# Substitutions in a minibinder directed at ribosomal protein uS11

The target was bacterial uS11, a protein of the small ribosomal subunit. The site lay across a face of its β-sheet and the adjoining loops, where aromatic and small side chains sat among basic ones. A 68-residue minibinder covered it with two helices and their connecting loop. All structures and binding effects described here were computed, not measured.

Target sequence: MPKANQKTTKTKNTTKPTGSKSTPQLTTSGRMYIKATFNNTLVTFTDDRGNVISWTNTGSVGFKGTRKSTPYAATTTIEEAIKKAKEKGINSIQVYVKGPGPGRDAVLRVLRNSGLDINMIADVTPIPHNGCRPKKPRRA

Starting binder sequence: SLENFLVAVRFIVDNYEGVDPEDVREHINFIGDIFIMMYRRENPGDPDAERRIERMRREVRELLRKLQ

Each candidate was made from the running best, initially the starting binder, and compared with it.

## F35->Y

Binder F35, in helix 2, rested against target G50. The prediction was that F35->Y would improve binding. The tyrosine kept that contact, hydrogen-bonded to the G50 backbone and reached target Y33, while binder E26 gained a salt bridge to target K35. These additions may have explained the gain, and the substitution was carried forward.

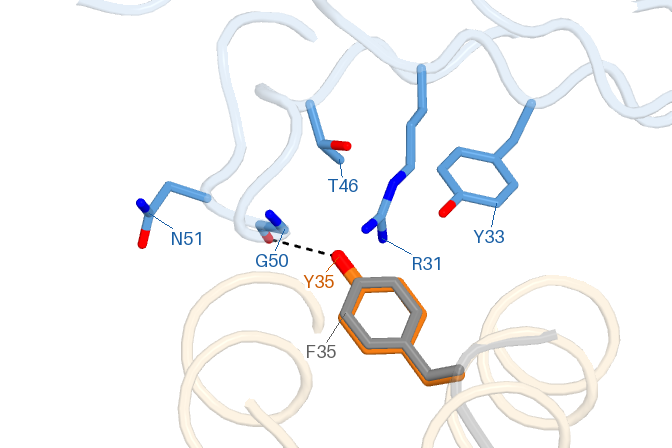
F35->Y, with the old side chain in gray, the new one in orange, and target R31, Y33, T46, G50 and N51 in blue. In every panel, a dashed line is a polar contact in that particular model; the text goes by what most predictions agree on, which may be fewer bonds.

## F30->H

Binder F30, in helix 2, lay across target Y33, I34, K35, Y96, V97, K98 and V124. Our calculations indicated that F30->H disfavored complex formation. Histidine hydrogen-bonded to the backbones of target I34 and Y96 but covered less of the sheet. The bonds perhaps failed to repay the cost of burying a polar ring.

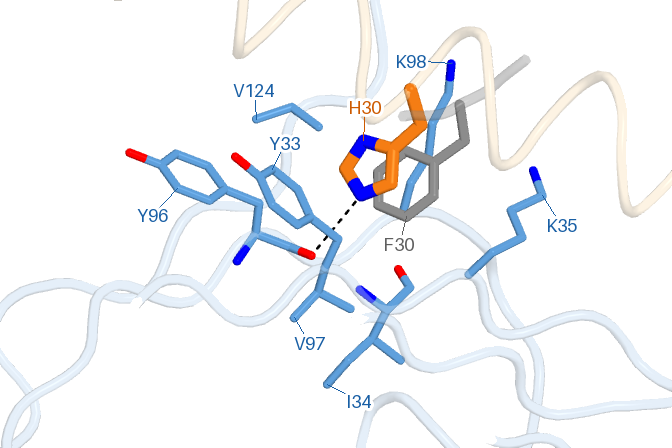
F30->H beside target Y33, I34, Y96, K98 and V124.

## A8->S

Binder A8, in helix 1, only grazed target V52. When evaluated, A8->S was predicted to bind more weakly than the running best. Serine met V52 and hydrogen-bonded to the target G50 backbone, but binder N4 lost its packing on G50, and binder Y35 left target Y33. The new bond apparently came at its neighbors' expense.

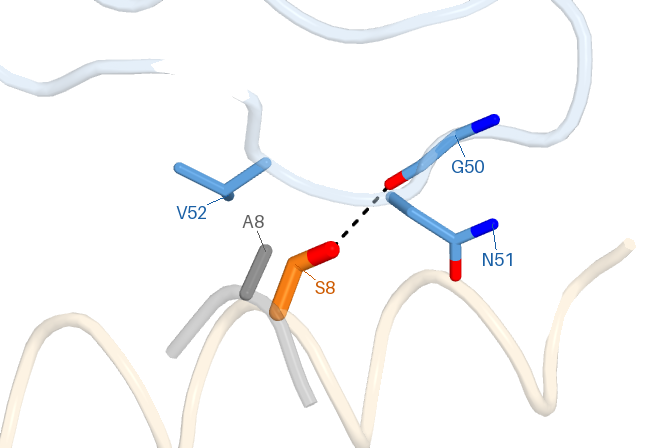
A8->S near target G50, N51 and V52.

## D33->V

Binder D33, in helix 2, had no persistent contact with the target. Modelling placed D33->V about level with the running best. Valine found no lasting partner either, which probably explained the indifference, and D33 was retained.

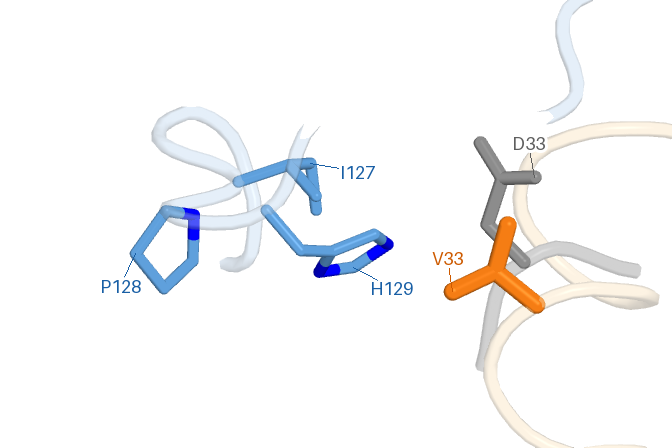
D33->V with target I127, P128 and H129.

## E26->H + I31->F

In binder helix 2, E26 formed a salt bridge with target K35, and I31 sat against target Y33 and T44. The computed outcome of E26->H + I31->F was a greatly destabilized complex. The candidate could not be placed reliably, so its contacts were unknown. A bulky ring might have crowded either position, but the two effects could not be separated.

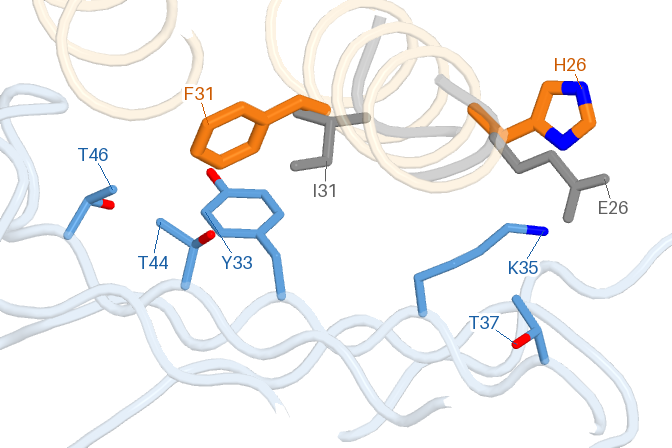
E26->H + I31->F with target Y33, K35, T37, T44 and T46.

## N4->P

Binder N4, early in helix 1, hydrogen-bonded to the target R49 backbone and touched target G50. N4->P was predicted to be a large improvement. Proline gave up the hydrogen bond and lay against target G50 and N51. Proline is often tolerated in a helix's first turn, and its rigidity may have helped seat this end of the binder. The candidate became the running best.

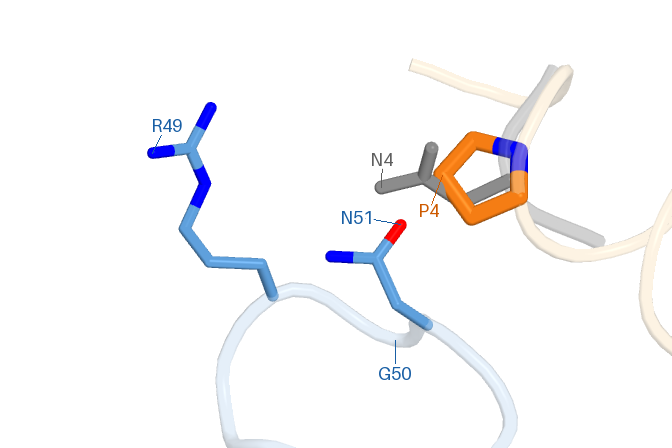
N4->P beside target R49, G50 and N51.

## E26->Y

Binder E26 still paired with target K35. The prediction was that E26->Y would severely compromise binding. Tyrosine leaned on the lysine without forming a salt bridge. Lost charge pairing or a poorly accommodated ring could have been responsible, and this candidate did not distinguish them.

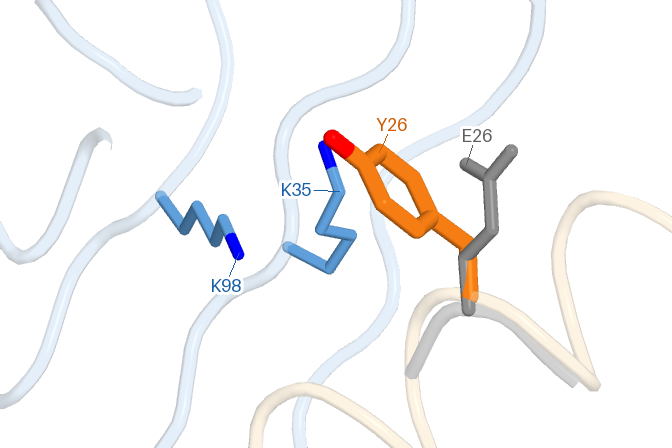
E26->Y near target K35 and K98.

## I12->V + I34->L

Binder I12, in helix 1, touched target W55, and binder I34, in helix 2, touched target Y33 and Y96. Our calculations indicated that I12->V + I34->L strongly disfavored complex formation. Both replacements kept those partners, although binder H27 lost contact with target V43. The contacts did little to explain so large a penalty, and neither substitution could be singled out.

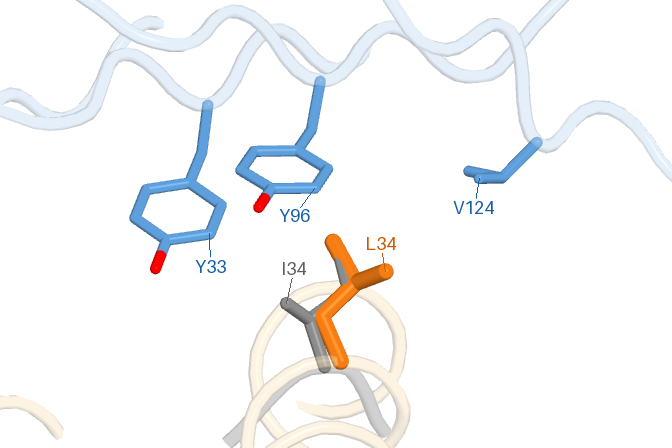
I34->L with target Y33, Y96 and V124.

## F30->W

Binder F30 spanned the target strands bearing Y33 and Y96 and reached target V124. On evaluation, F30->W was expected to bind more weakly than the running best. Tryptophan kept most of the packing and hydrogen-bonded to the V124 backbone, but binder H27 and I31 lost contact with target V43 and T44, respectively. The larger ring probably displaced helix 2.

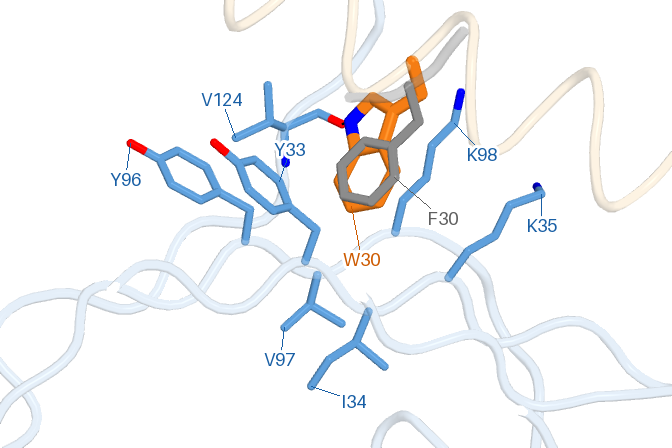
F30->W among target Y33, K35, Y96, K98 and V124.

## A8->L + M38->R

Binder A8 now rested on target V52, and binder M38, in helix 2, on target R31 and Y96. Modelling placed A8->L + M38->R above the running best. Leucine reached target T44 as well as V52. Arginine hydrogen-bonded to target Q94 and Y96 while lying against R31, despite their like charges. Binder F11 gained target S54, and binder P4 lost target N51. Either fuller packing or the new bonds could have helped, and both substitutions were kept.

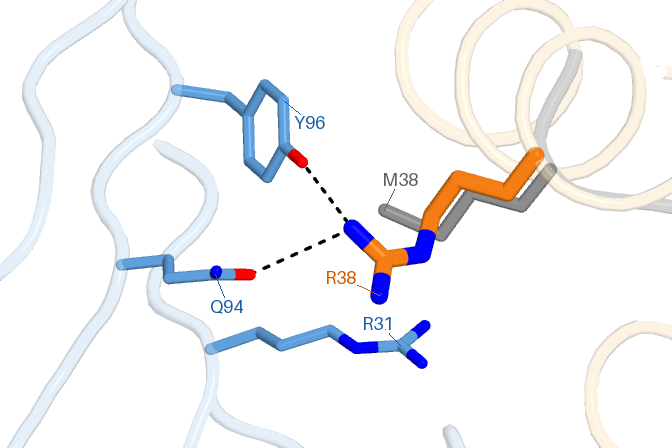
M38->R beside target R31, Q94 and Y96.

## I12->M

Binder I12 lay against target W55. The computed outcome of I12->M was a less stable complex. Methionine kept W55 and reached target T44, while binder L8 lost T44 and binder F11 lost target S54. Although binder P4 regained target N51, the longer side chain seemed to compete with L8 for space.

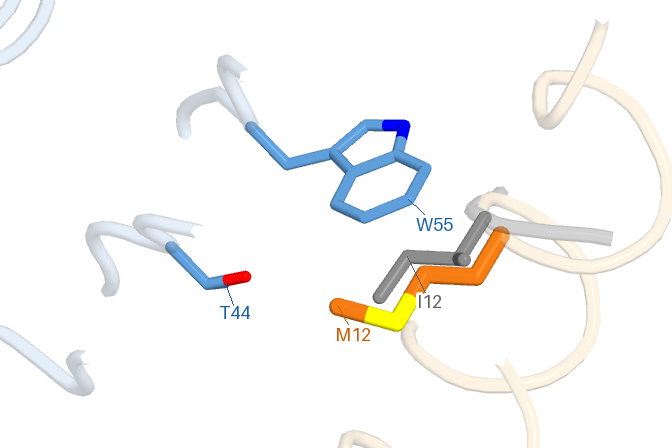
I12->M with target T44 and W55.

## F30->K + I31->L

Binder F30 and I31 together covered the sheet around target Y33, T44 and Y96. F30->K + I31->L was predicted to be a severe impairment. No dependable binding arrangement emerged. Lysine may have been repelled by target K35 and K98, or leucine may have fitted poorly, but neither was tested alone.

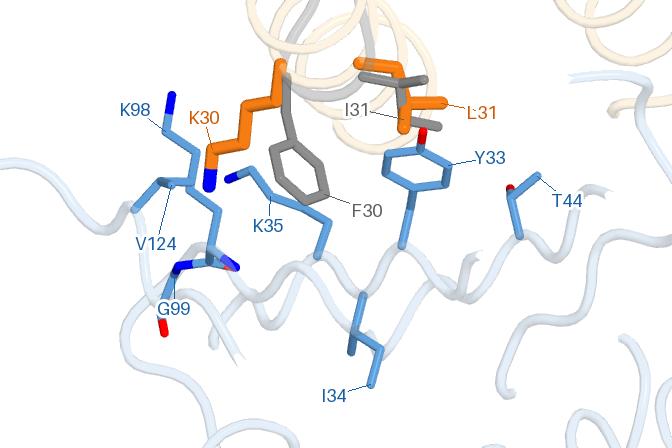
F30->K + I31->L laid onto the earlier design's pose, with target Y33, K35, T44, K98 and V124.

## I31->P

Binder I31 contacted target Y33 and T44 from within helix 2. The prediction was that I31->P would greatly weaken binding. Proline kept only Y33. Binder F30 lost target V97 and binder F11 lost target S54, although new contacts appeared elsewhere. Lacking a backbone amide hydrogen, proline probably distorted the middle of this helix, a cost it would largely have escaped at position 4.

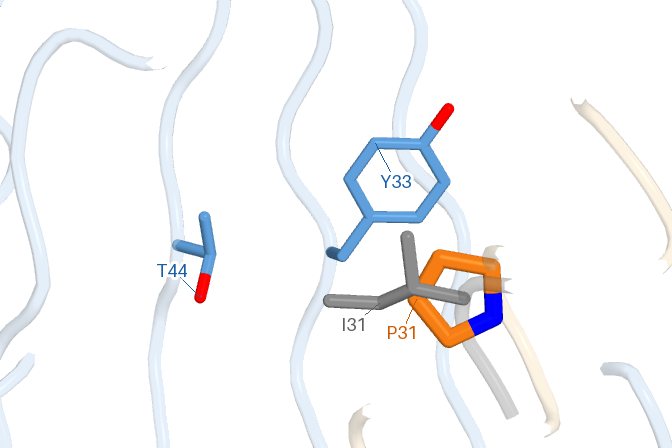
I31->P with target Y33 and T44.

## I31->K + R38->Q

Binder I31 sat on target Y33 and T44, while binder R38 touched target R31 and bonded to target Q94 and Y96. Our calculations indicated that I31->K + R38->Q strongly disfavored complex formation. The binder's placement was too uncertain to assign contacts. Burying a charge at position 31 was a plausible cause, though removing the arginine could also have contributed.

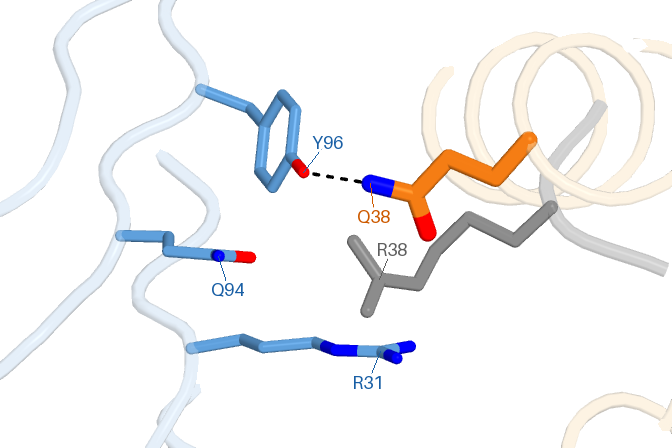
R38->Q near target R31, Q94 and Y96.

## F30->Q

Binder F30 retained its broad footprint, including target Y33, Y96, K98 and V124. When evaluated, F30->Q was predicted to bind about as strongly as the running best. Glutamine touched only K98, but binder V19, E26 and H27 gained packing on target L42, K35 and I34, respectively. A flexible, neutral side chain perhaps allowed compensation that histidine and tryptophan had not. F30 was retained.

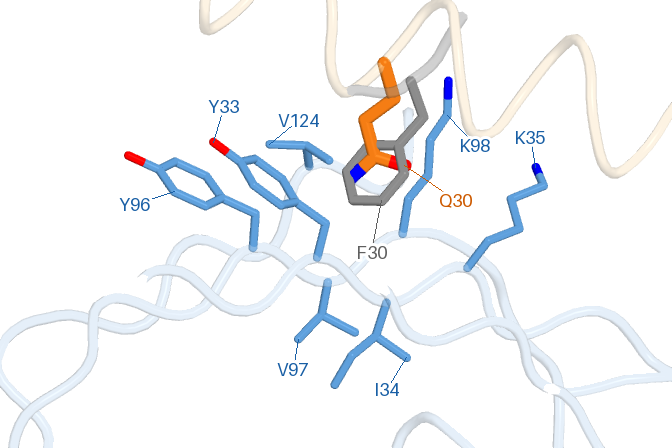
F30->Q among target Y33, I34, K35, Y96 and K98.

## Y35->F

Binder Y35 touched target Y33 and G50 and hydrogen-bonded to the G50 backbone. Modelling placed the reversion Y35->F about level with the running best. Phenylalanine kept only the G50 packing, while binder P4 regained target N51 and binder F11 lost target S54. The hydroxyl's earlier benefit seemed to depend on its surroundings, which had since changed. Y35 stayed.

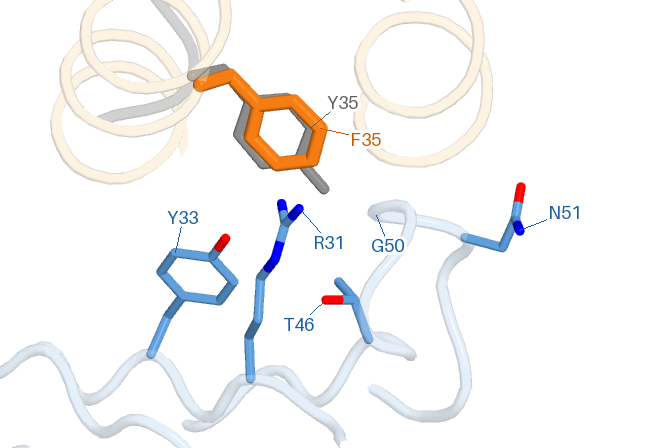
Y35->F with target R31, Y33, T46, G50 and N51.

## E26->Q

Binder E26 held its salt bridge to target K35. The computed outcome of E26->Q was a complex of essentially unchanged stability. Glutamine only brushed the lysine, which suggested that the charge pair was dispensable and that tyrosine had suffered mainly from its bulk or shape. E26 was retained.

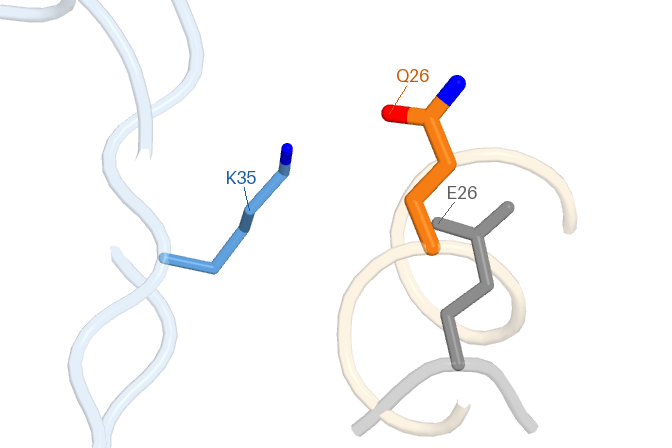
E26->Q beside target K35.

## Y16->P + V19->A

In the binder's connecting loop, Y16 made glancing contact with target W55, and V19 rested on target W55 and N57. Y16->P + V19->A was predicted to be an improvement. The proline backbone hydrogen-bonded to N57, while alanine only skimmed the surface. Binder E17 gained a backbone bond to N57 and bonds to target S60, including one between backbones, and binder P4 lost target G50. The pair probably reshaped the loop to suit these polar partners, and both were carried forward.

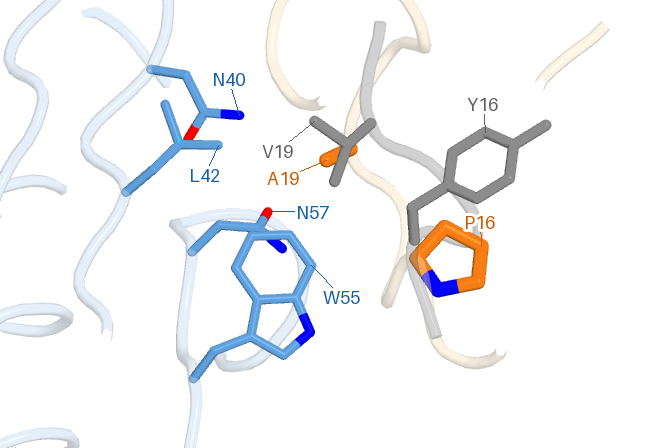
Y16->P + V19->A with target N40, L42, W55 and N57.

## E17->R

Binder E17, in the same loop, touched target W55 and hydrogen-bonded to target N57 and S60. The prediction was that E17->R would leave binding about the same. Arginine preserved the backbone bonds, exchanged the other S60 bond for one to the W55 backbone, and approached the like charge of target K84. The main chain seemed to matter more here than the side chain, and the substitution was not adopted.

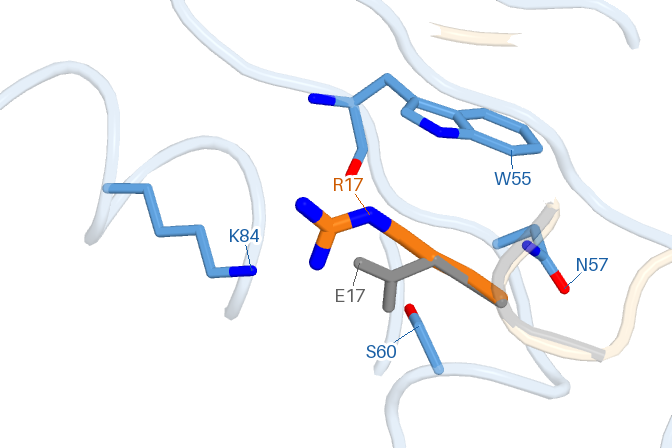
E17->R near target W55, N57, S60 and K84.

## The final design

The best design combined N4->P + A8->L + Y16->P + V19->A + F35->Y + M38->R. It was predicted to bind far better than the starting binder, and its interface was modelled with confidence.

Final binder sequence: SLEPFLVLVRFIVDNPEGADPEDVREHINFIGDIYIMRYRRENPGDPDAERRIERMRREVRELLRKLQ

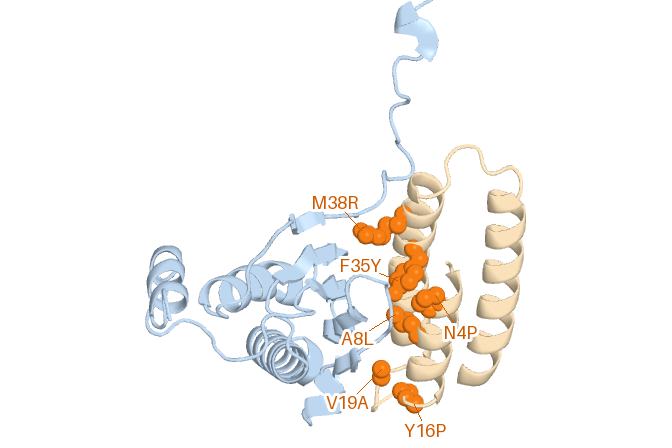
The whole final complex, with the target in pale blue, the binder in pale orange, and side chains that differ from the start as orange spheres.

## What the predictions favored at this site

The predictions favored a closely fitted nonpolar center. Binder L8, F11 and I12 covered the target patch around T44, V52 and W55, while binder F30, I31 and I34 covered the sheet around target Y33 and Y96. Binder H27, which was never varied, lay between these patches and hydrogen-bonded to target T44. Isoleucine was the safest choice at binder positions 12, 31 and 34. Every candidate that altered I31 fared far worse, although only proline was tested alone, and I34 was changed only in a pair. Position 30 accepted phenylalanine or glutamine, but histidine and tryptophan were disfavored.

At the edges, the predictions favored proline at binder position 4 and a loop whose backbone bonded to target N57 and S60, obtained with P16 and A19 together. Binder R38, bonded to target Q94 and Y96, was favored jointly with L8. Tyrosine at binder position 35 helped early, though phenylalanine later served about equally well. Neither position 17 nor position 26 required a negative charge.

The predictions argued against a bulky ring at binder position 26, serine at 8, methionine at 12 and proline in the middle of helix 2, and less certainly against lysine at 30 or 31. An added hydrogen bond was no guarantee of improvement, particularly where nearby packing was lost.